Engineer: The surface we want covered is a mostly helical face of UPF0122 protein GX082_06655, from Eubacteriales, where greasy side chains sit among acidic ones and a short loop runs alongside. The binder is a nanobody, which reaches its target mainly through three loops, CDR1, CDR2 and CDR3. Here are the sequences.

Target: MDMKEVVRIGLLMDLYENLLTERQRDIMHQYINEDFSLNEISELTGVTRQAAHDTVKKSIHRLERFEKALGLIKHNDELRQKLKNIKEKLNDAGVRIADKELDELISEI

Starting binder: QVQLVESGGGLVQAEGSLRLSCLVSGDIFSTALMGWYRQAPGKQREFVARIGFRGSTYYADSVRGRFTISKDNSKKTLYLQMGSLQPEDTAVYYCRLINSTTYWGQGTQVTVSS

Modelled complex:
């Protein structure tokens, strides 16, 4: 799996996993976090390998549809970039008293 | 240059506690998925815990309720607080960061005596 896709699925899960069924969420965590193969997921969950594959694909599709409708990744990226730009402007002017607060805010988004 | 340096490992009695740290150099801390993995002698490396960008956490079943993952963005440090340690937790613990590629630390040994 492409590591950029792993990161994107991780972002989608951070935002939207509670909108998945518990089974979808568990299978997705096994797939992404625990590096389980579809065969291993099949053995752990008792479903066929094809059903595990279908669940992963459907879950990713649902997560992407949530992002298409709600746009939270896009919004957070834009906000984070604006905050970084403000920090850069302050640093260019020799002002660093807000660095800690800006860094904390950027990390929360 | 990205470097991950784990520390805080050591020898501890069963039911004891340890806190592992992973100091991250470079600018990837805020843009990477982060987690802890471990490898016992003769076993494959296994997942322990992950922390999401917004602070959500996910744990392997074997450690849920006993371990706590956290991070301090100002110190660029990832933590693993390990409680109620058992001999089965004996392993080398690695921090892992993922962005466009994967980064591993050198590992820190945790040994739990019975």
């Amino acid at each position: 799996m492409d590591m950029k896709e792993v990161v994107r699925i991780g972002l989608l899960m951070d935002l939207y996993e509670n909108l998945l069924t518990e089974r979808q969420r568990d299978i997705m965590h096994q797939y992404i976090n625990e590096d389980f193969s579809l065969n291993e997921i099949s053995e752990l969950t008792g479903v066929t390998r094809q059903a595990a594959h279908d669940t992963v694909k459907k879950s990713i599709h649902r997560l992407e549809r949530f992002e298409k409708a709600l746009g939270l990744i896009k919004h957070n990226d834009e906000l984070r970039q604006k905050l970084k730009n403000i920090k850069e402007k302050l640093n260019d002017a020799g002002v660093r008293i807000a660095d800690k607060e800006l860094d904390e805010l950027i990390s929360e988004i | 240059q990205v470097q991950l340096v784990e520390s805080g490992g050591g020898l501890v009695q069963a039911e004891g506690s340890l806190r592992l740290s992973c100091l991250v150099s470079g600018d990837i801390f805020s843009t990477a998925l982060m987690g802890w993995y471990r490898q016992a002698p003769g076993k494959q490396r296994e997942f322990v815990a992950r922390i999401g960008f917004r602070g959500s956490t996910y744990y392997a079943d074997s450690v849920r309720g006993r371990f706590t993952i956290s991070k301090d963005n100002s110190k660029k440090t990832l933590y693993l607080q390990m409680g109620s340690l058992q001999p089965e937790d004996t392993a080398v613990y690695y921090c892992r960061l993922i962005n466009s590629t994967t980064y591993w630390g050198q590992g820190t040994q945790v040994t739990v005596s019975s």

What does the starting design hold on to?

Analyst: Every structure and every verdict here is a model's opinion of the interface; nothing has been measured at the bench. Numbering runs straight along each chain, not by an antibody scheme. In CDR1, the binder's Leu33 packs against the target's Val6, Val7 and Gly10. In CDR2, Arg50 and Tyr58 reach the target's Asn33, while Phe53 and Arg54 lie over its Leu11 and Leu15. In CDR3, Arg96 forms a salt bridge with the target's Asp35. This design is the first reference.

Engineer: Trial 1 is R54F/N99G, one mutation in CDR2 and one in CDR3. Compared with the reference, has binding improved?

Analyst: Yes, it is predicted to improve, and this version becomes the reference. Arg54 packed only on the target's Leu15; Phe54 covers Leu11, Leu15 and Ile109. A greasy ring probably suits those neighbors better than a charge. Gly99 grazes the same residues Asn99 did, but the two mutations came together, so the credit is shared.

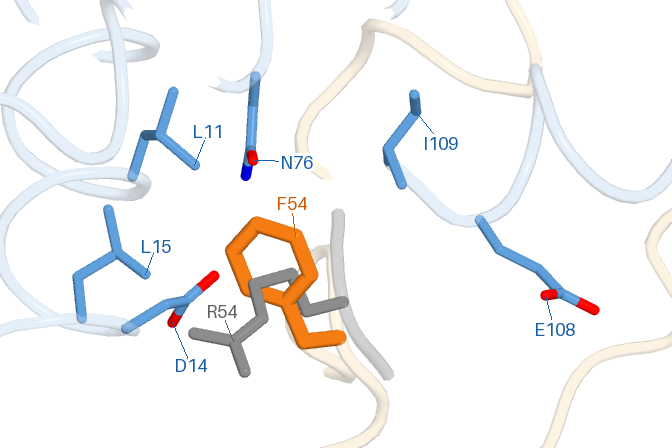
R54F, with the old side chain in gray, the new one in orange, and target residues including Leu11, Leu15 and Ile109 in blue. These views use one predicted model apiece and draw its polar contacts as dashes; only those that persist from model to model count as bonds in the text.

Engineer: Trial 2 is F53W/Y58F, both in CDR2. If it were built, would it beat the reference?

Analyst: Probably not; the prediction is that it falls short, so the reference stays. Trp53 leaves the target's Leu11 for Ser107 and Ile109. Phe58 keeps His29 but loses Tyr58's packing on Asn33 and Glu34, and its hydrogen bond to Glu34. That last loss is plain chemistry, since phenylalanine has no hydroxyl, though the trial can't say which mutation costs more.

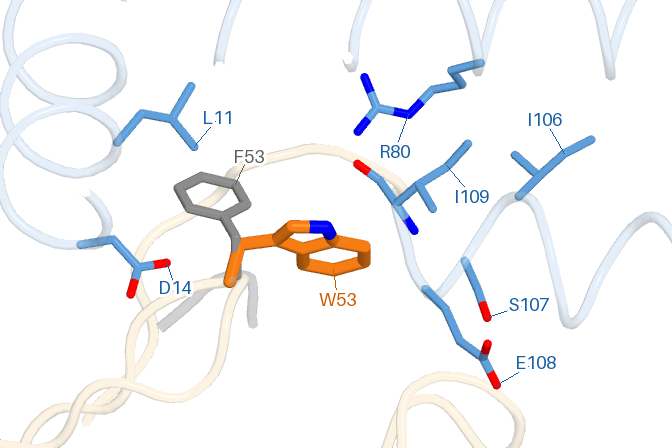
F53W beside the target's Leu11, Asp14, Ser107 and Ile109.

Engineer: Trial 3 is S30R/T31K, neighbors in CDR1. Does it help or hurt?

Analyst: It hurts, by prediction, and the reference stays. Arg30 now packs on the target's Ser107, which Ser30 only grazed, while Lys31 touches Val7 as lightly as Thr31 did. Neither new positive charge finds an acidic partner, which may be why the added bulk doesn't pay.

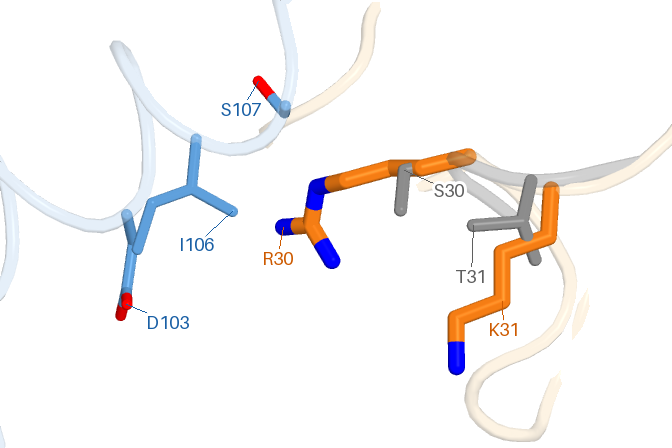
S30R and T31K near the target's Asp103, Ile106 and Ser107.

Engineer: Trial 4 is T31R/F53G, joining CDR1 and CDR2. Does it reduce affinity for the target?

Analyst: No, predicted affinity increases, and this is the new reference. Arg31 packs on the target's Leu11 and forms a salt bridge with Asp77, despite sitting close to the like-charged Arg80. Gly53 gives up Phe53's packing on Leu11 but keeps the backbone hydrogen bond to Asp14. The binder also shifts on the target, so the gain can't be pinned on either mutation. The new salt bridge is a reasonable suspect.

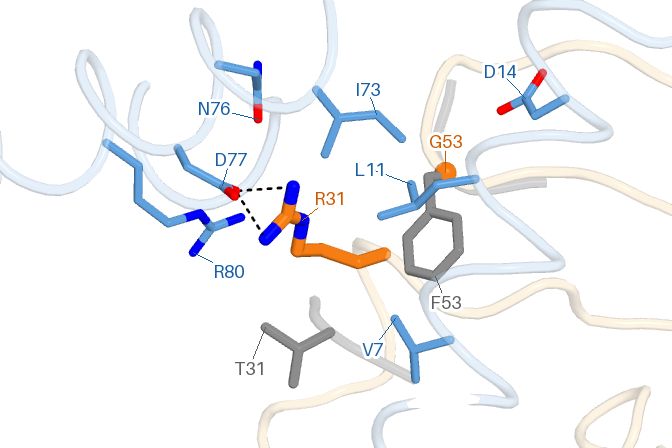
T31R and F53G near the target's Leu11, Asp14, Asp77 and Arg80.

Engineer: Trial 5 is F54L/T101S, in CDR2 and CDR3. Has binding improved over the reference?

Analyst: No, it is predicted to decline, and the reference stays. Leu54 keeps the target's Asp14 and Leu15 but loses the packing Phe54 had on Leu11 and Asn76, plausibly because it is smaller and lacks the flat ring. Thr101 only grazed Asp35, and Ser101 has no steady contact.

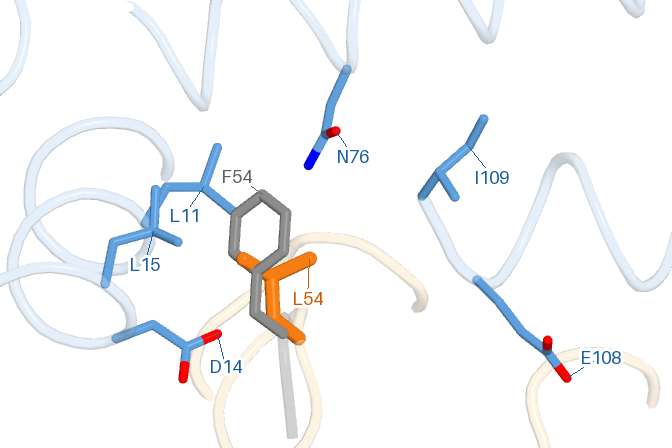
F54L among the target's Leu11, Asp14, Leu15 and Asn76.

Engineer: Trial 6 is M34L/S100E, in CDR1 and CDR3. Would it beat the reference if built?

Analyst: Most likely, yes, according to the model, so it becomes the reference. Position 34 has no steady target contact before or after. Glu100 packs on the target's Met3, where Ser100 merely grazed Val6; its longer side chain may explain the reach. Elsewhere, Arg31 gains a hydrogen bond to the backbone of Ile109, and Leu33 reaches Phe36. The two mutations still share the credit.

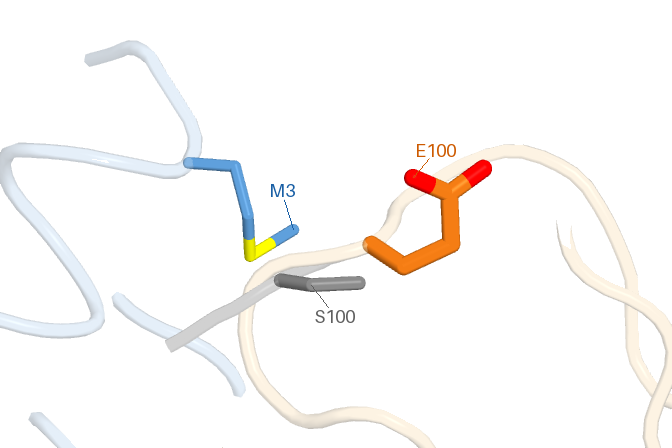
S100E beside the target's Met3.

Engineer: Trial 7 is I98W/T101S, both in CDR3. Does it help or hurt?

Analyst: Neither; the two are predicted to be level, and the reference stays. Trp98 keeps Ile98's packing on the target's Ile32 and Phe36 and adds a hydrogen bond to the backbone of Ile32. Against that, Leu97 loses Met3 and Tyr58 loses Asn33, so gains and losses may cancel. T101S does no visible harm here, which shifts some suspicion for trial 5 onto F54L, though the partner mutations differ.

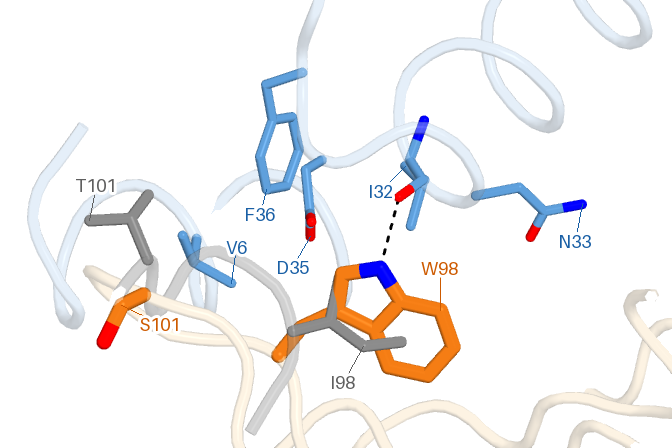
I98W and T101S near the target's Ile32, Asn33, Asp35 and Phe36.

Engineer: Trial 8 is I98W/T102S, again in CDR3. Does it reduce affinity?

Analyst: No, affinity is expected to hold steady, and the reference stays. Trp98 behaves as it did in trial 7. Ser102 gains a hydrogen bond to the target's Asp35, where Thr102 had no steady contact, yet the prediction doesn't move. An extra bond in the model isn't always a gain.

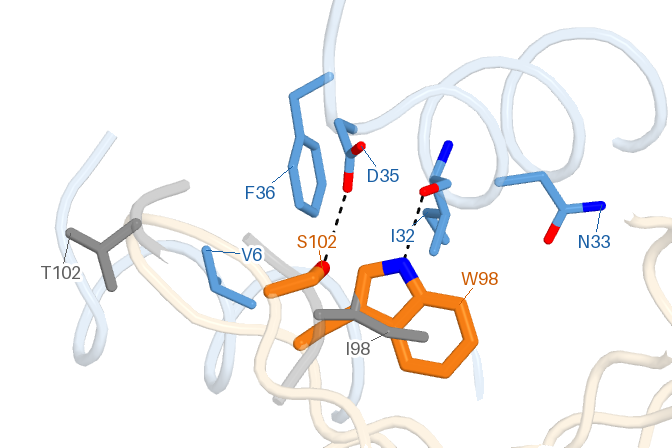
I98W and T102S near the target's Ile32, Asn33, Asp35 and Phe36.

Engineer: Trial 9 is I28T/T102S, in CDR1 and CDR3. Is binding better than the reference's?

Analyst: No, it is predicted to be on a par, and the reference stays. Ile28 only brushed the target's Met3, and Thr28 has no steady contact, so there was little to lose. Ser102 makes no steady contact this time.

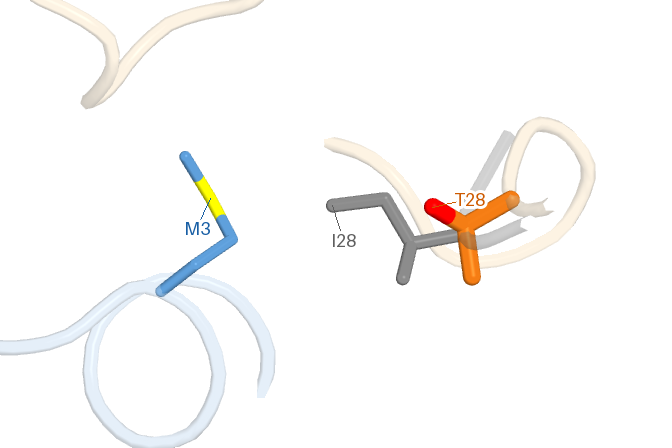
I28T near the target's Met3.

Engineer: Trial 10 is R31D/F54R, in CDR1 and CDR2. Would it beat the reference?

Analyst: Probably not; the model expects it to fall far short, and the reference stays. Arg31 had its salt bridge with the target's Asp77, and Phe54 lay across Leu11, Leu15 and Ile109. The model can't place either replacement with confidence. An acid facing Asp77 and a charge among greasy residues both look unfavorable, but the trial doesn't separate them.

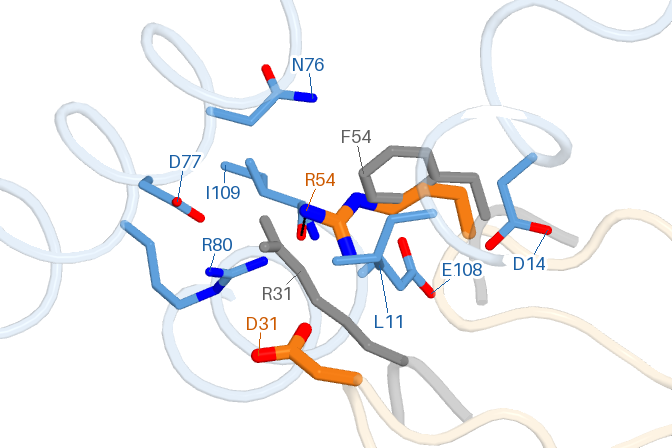
F54R and R31D near the target's Leu11, Asp14, Asp77 and Ile109.

Engineer: Trial 11 is R31V/I98R, in CDR1 and CDR3. Does it help or hurt?

Analyst: It hurts badly, by prediction, and the reference stays. Val31 only grazes the target and, being uncharged, can't replace the salt bridge to Asp77. Arg98 gains its own salt bridge with Asp35 but gives up Ile98's packing on Ile32 and Phe36. Whichever loss matters more, the new salt bridge doesn't rescue the design.

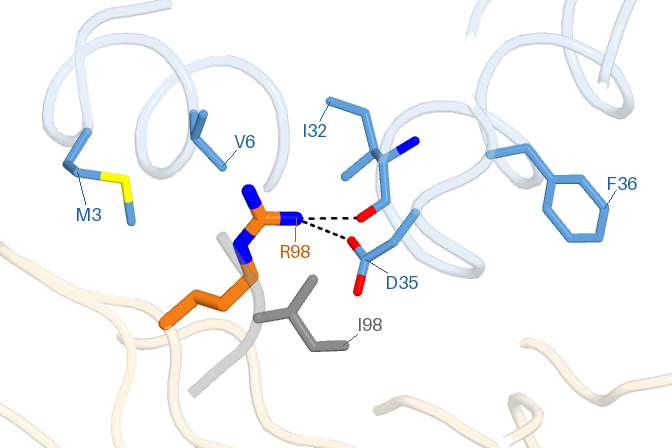
I98R near the target's Val6, Ile32, Asp35 and Phe36.

Engineer: Trial 12 is R50D/G53A, both in CDR2. Does it reduce affinity?

Analyst: Yes, predicted affinity drops sharply, and the reference stays. Arg50 hydrogen-bonds to the target's His29 and Asn33 and packs on Ile32; Asp50 keeps only Asn33. Reversing the charge near the target's acidic residues probably hurts too. Ala53 keeps the backbone bond to Asp14, but its share of the blame is unknown.

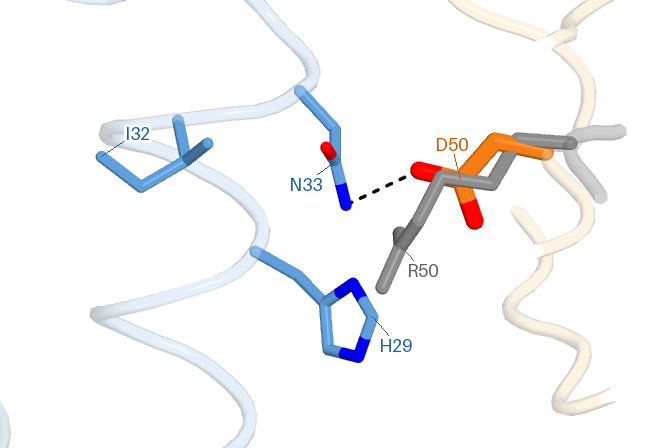
R50D beside the target's His29, Ile32 and Asn33.

Engineer: Trial 13 is G52S/S56F, also in CDR2. Is binding improved over the reference?

Analyst: No, a large decline is predicted, and the reference stays. Ser52 gains a hydrogen bond to the target's Asp14. Phe56 still packs on Asp14 but loses the bond Ser56 made to its backbone, as a side chain with no polar group must. Either mutation could be responsible.

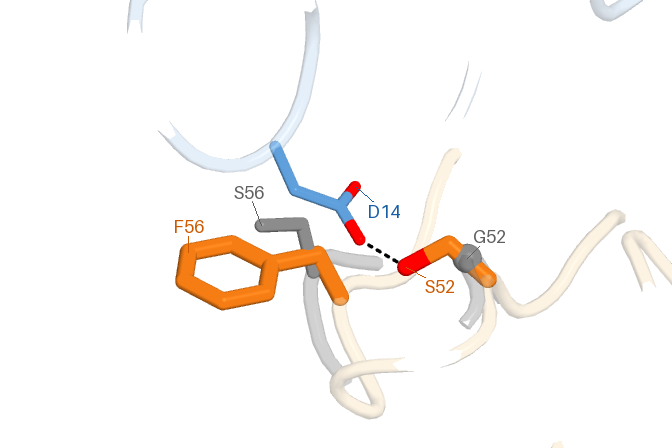
S56F and G52S beside the target's Asp14.

Engineer: Trial 14 is G53W/S56N, in CDR2. Would it beat the reference?

Analyst: Probably not; it is predicted to land far behind, and the reference stays. Trp53 packs on the target's Leu11 and Ser107, and Asn56 adds a hydrogen bond to Glu17, so the new contacts alone don't explain the fall. Among the losses are Ser56's bond to the backbone of Asp14 and Arg50's contacts with His29 and Ile32.

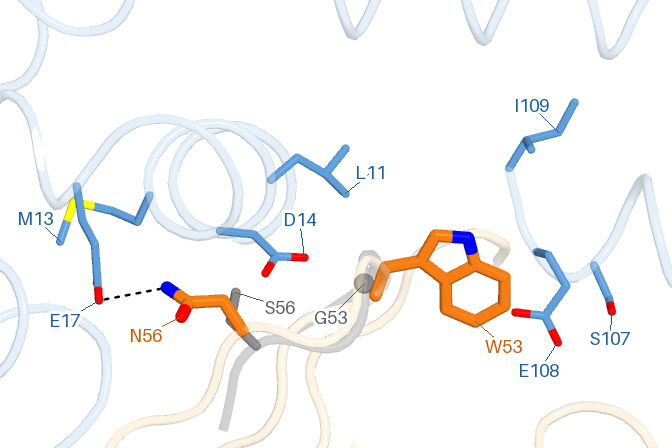
G53W and S56N near the target's Leu11, Asp14, Glu17 and Ser107.

Engineer: Trial 15 is G55F/R96Y, in CDR2 and CDR3. Does it help or hurt?

Analyst: It hurts, by prediction, and the reference stays. Phe55 keeps Gly55's backbone bond to the target's Asp14 and adds packing on Glu108. Tyr96 has no steady contact, and without a positive charge it can't keep Arg96's salt bridge to Asp35. That loss is the likelier cause, though not an isolated one.

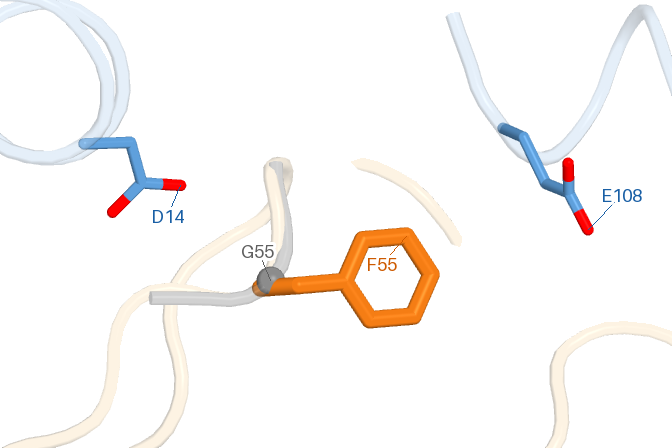
G55F beside the target's Asp14 and Glu108.

Engineer: Trial 16 is R50H/L97K, in CDR2 and CDR3. Does it reduce affinity?

Analyst: Yes, by a wide margin in the prediction, and the reference stays. His50 holds the target's Asn33 but loses His29 and Ile32, much as Asp50 did. Lys97 drops Leu97's packing on Met3, a greasy contact that a charged side chain suits poorly. Both may contribute.

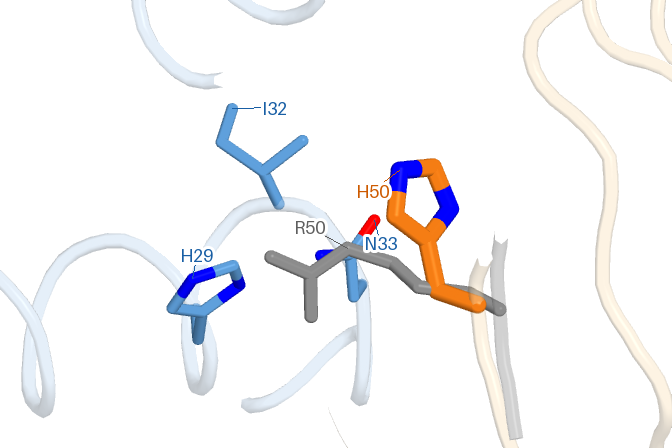
R50H beside the target's His29, Ile32 and Asn33.

Engineer: Trial 17 is S30Y/R31K, in CDR1. Has binding improved?

Analyst: No, it is predicted to decline, and the reference stays. Tyr30 packs on the target's Ser107, as Ser30 did. Lys31 keeps Leu11 and the bond to the backbone of Ile109 but not the salt bridge to Asp77, so positive charge alone may not be enough here.

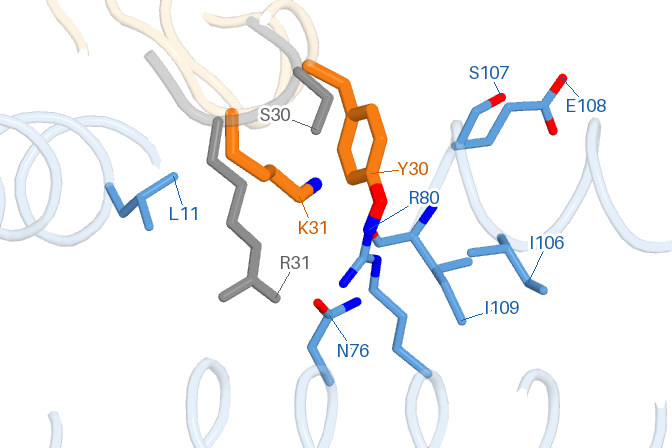
R31K and S30Y near the target's Leu11, Arg80, Ser107 and Ile109.

Engineer: Trial 18 is R50Y/G99Y, in CDR2 and CDR3. Would it beat the reference?

Analyst: Probably not; the model has it falling short, and the reference stays. Tyr50 packs on the target's His29 and Asn33 but loses Arg50's hydrogen bonds to them and its packing on Ile32. Tyr99 loses Gly99's backbone bond to Asp35. The blame can't be divided.

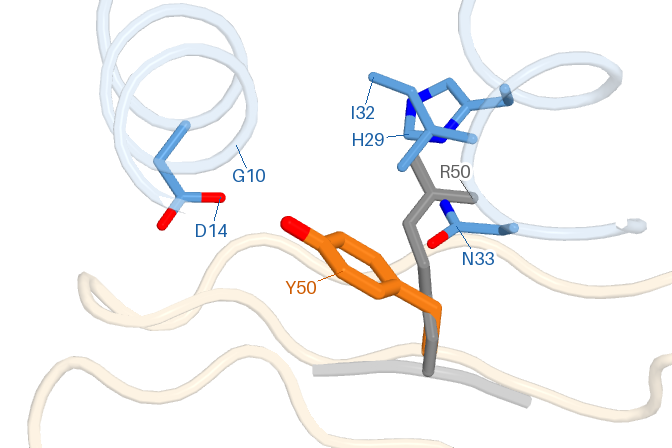
R50Y near the target's Asp14, His29, Ile32 and Asn33.

Engineer: So which design stands at the end?

Analyst: The one from trial 6, carrying T31R, M34L, F53G, R54F, N99G and S100E. It is predicted to bind far better than the start.

Final binder: QVQLVESGGGLVQAEGSLRLSCLVSGDIFSRALLGWYRQAPGKQREFVARIGGFGSTYYADSVRGRFTISKDNSKKTLYLQMGSLQPEDTAVYYCRLIGETTYWGQGTQVTVSS

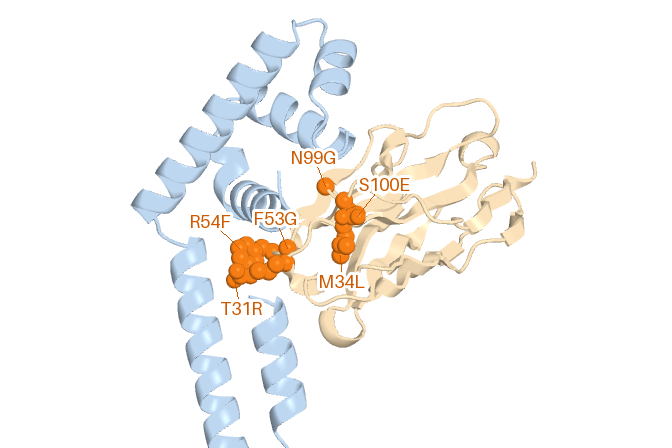
The whole final complex, target in pale blue and binder in pale orange, with the side chains that differ from the start as orange spheres.

Engineer: What does this target want from a binder?

Analyst: The predictions favor arginine at 31, facing the target's Asp77; lysine, aspartate and valine all fall short there, each alongside another mutation. At 54 they favor a flat, greasy ring over Leu11, Leu15 and Ile109, with leucine and arginine both poorer. Arginine at 50 looks valuable, since aspartate, histidine and tyrosine each lose Ile32 and fare worse, and Arg96 is worth keeping for Asp35.

Small residues suit the stretch beside Asp14. Gly53 appears in the best design, and the backbone bond there survives every substitution, so a large side chain isn't needed to make it. Ser56 is best left alone. At 98, isoleucine and tryptophan look interchangeable, while arginine comes with a steep fall. Positions 28 and 102 tolerate the small changes tried.

What to avoid is charge on the greasy patches, acid near Asp77 or at position 50, and bulk near Asp14. Most of these mutations were tested in pairs, so they are leanings, not proofs.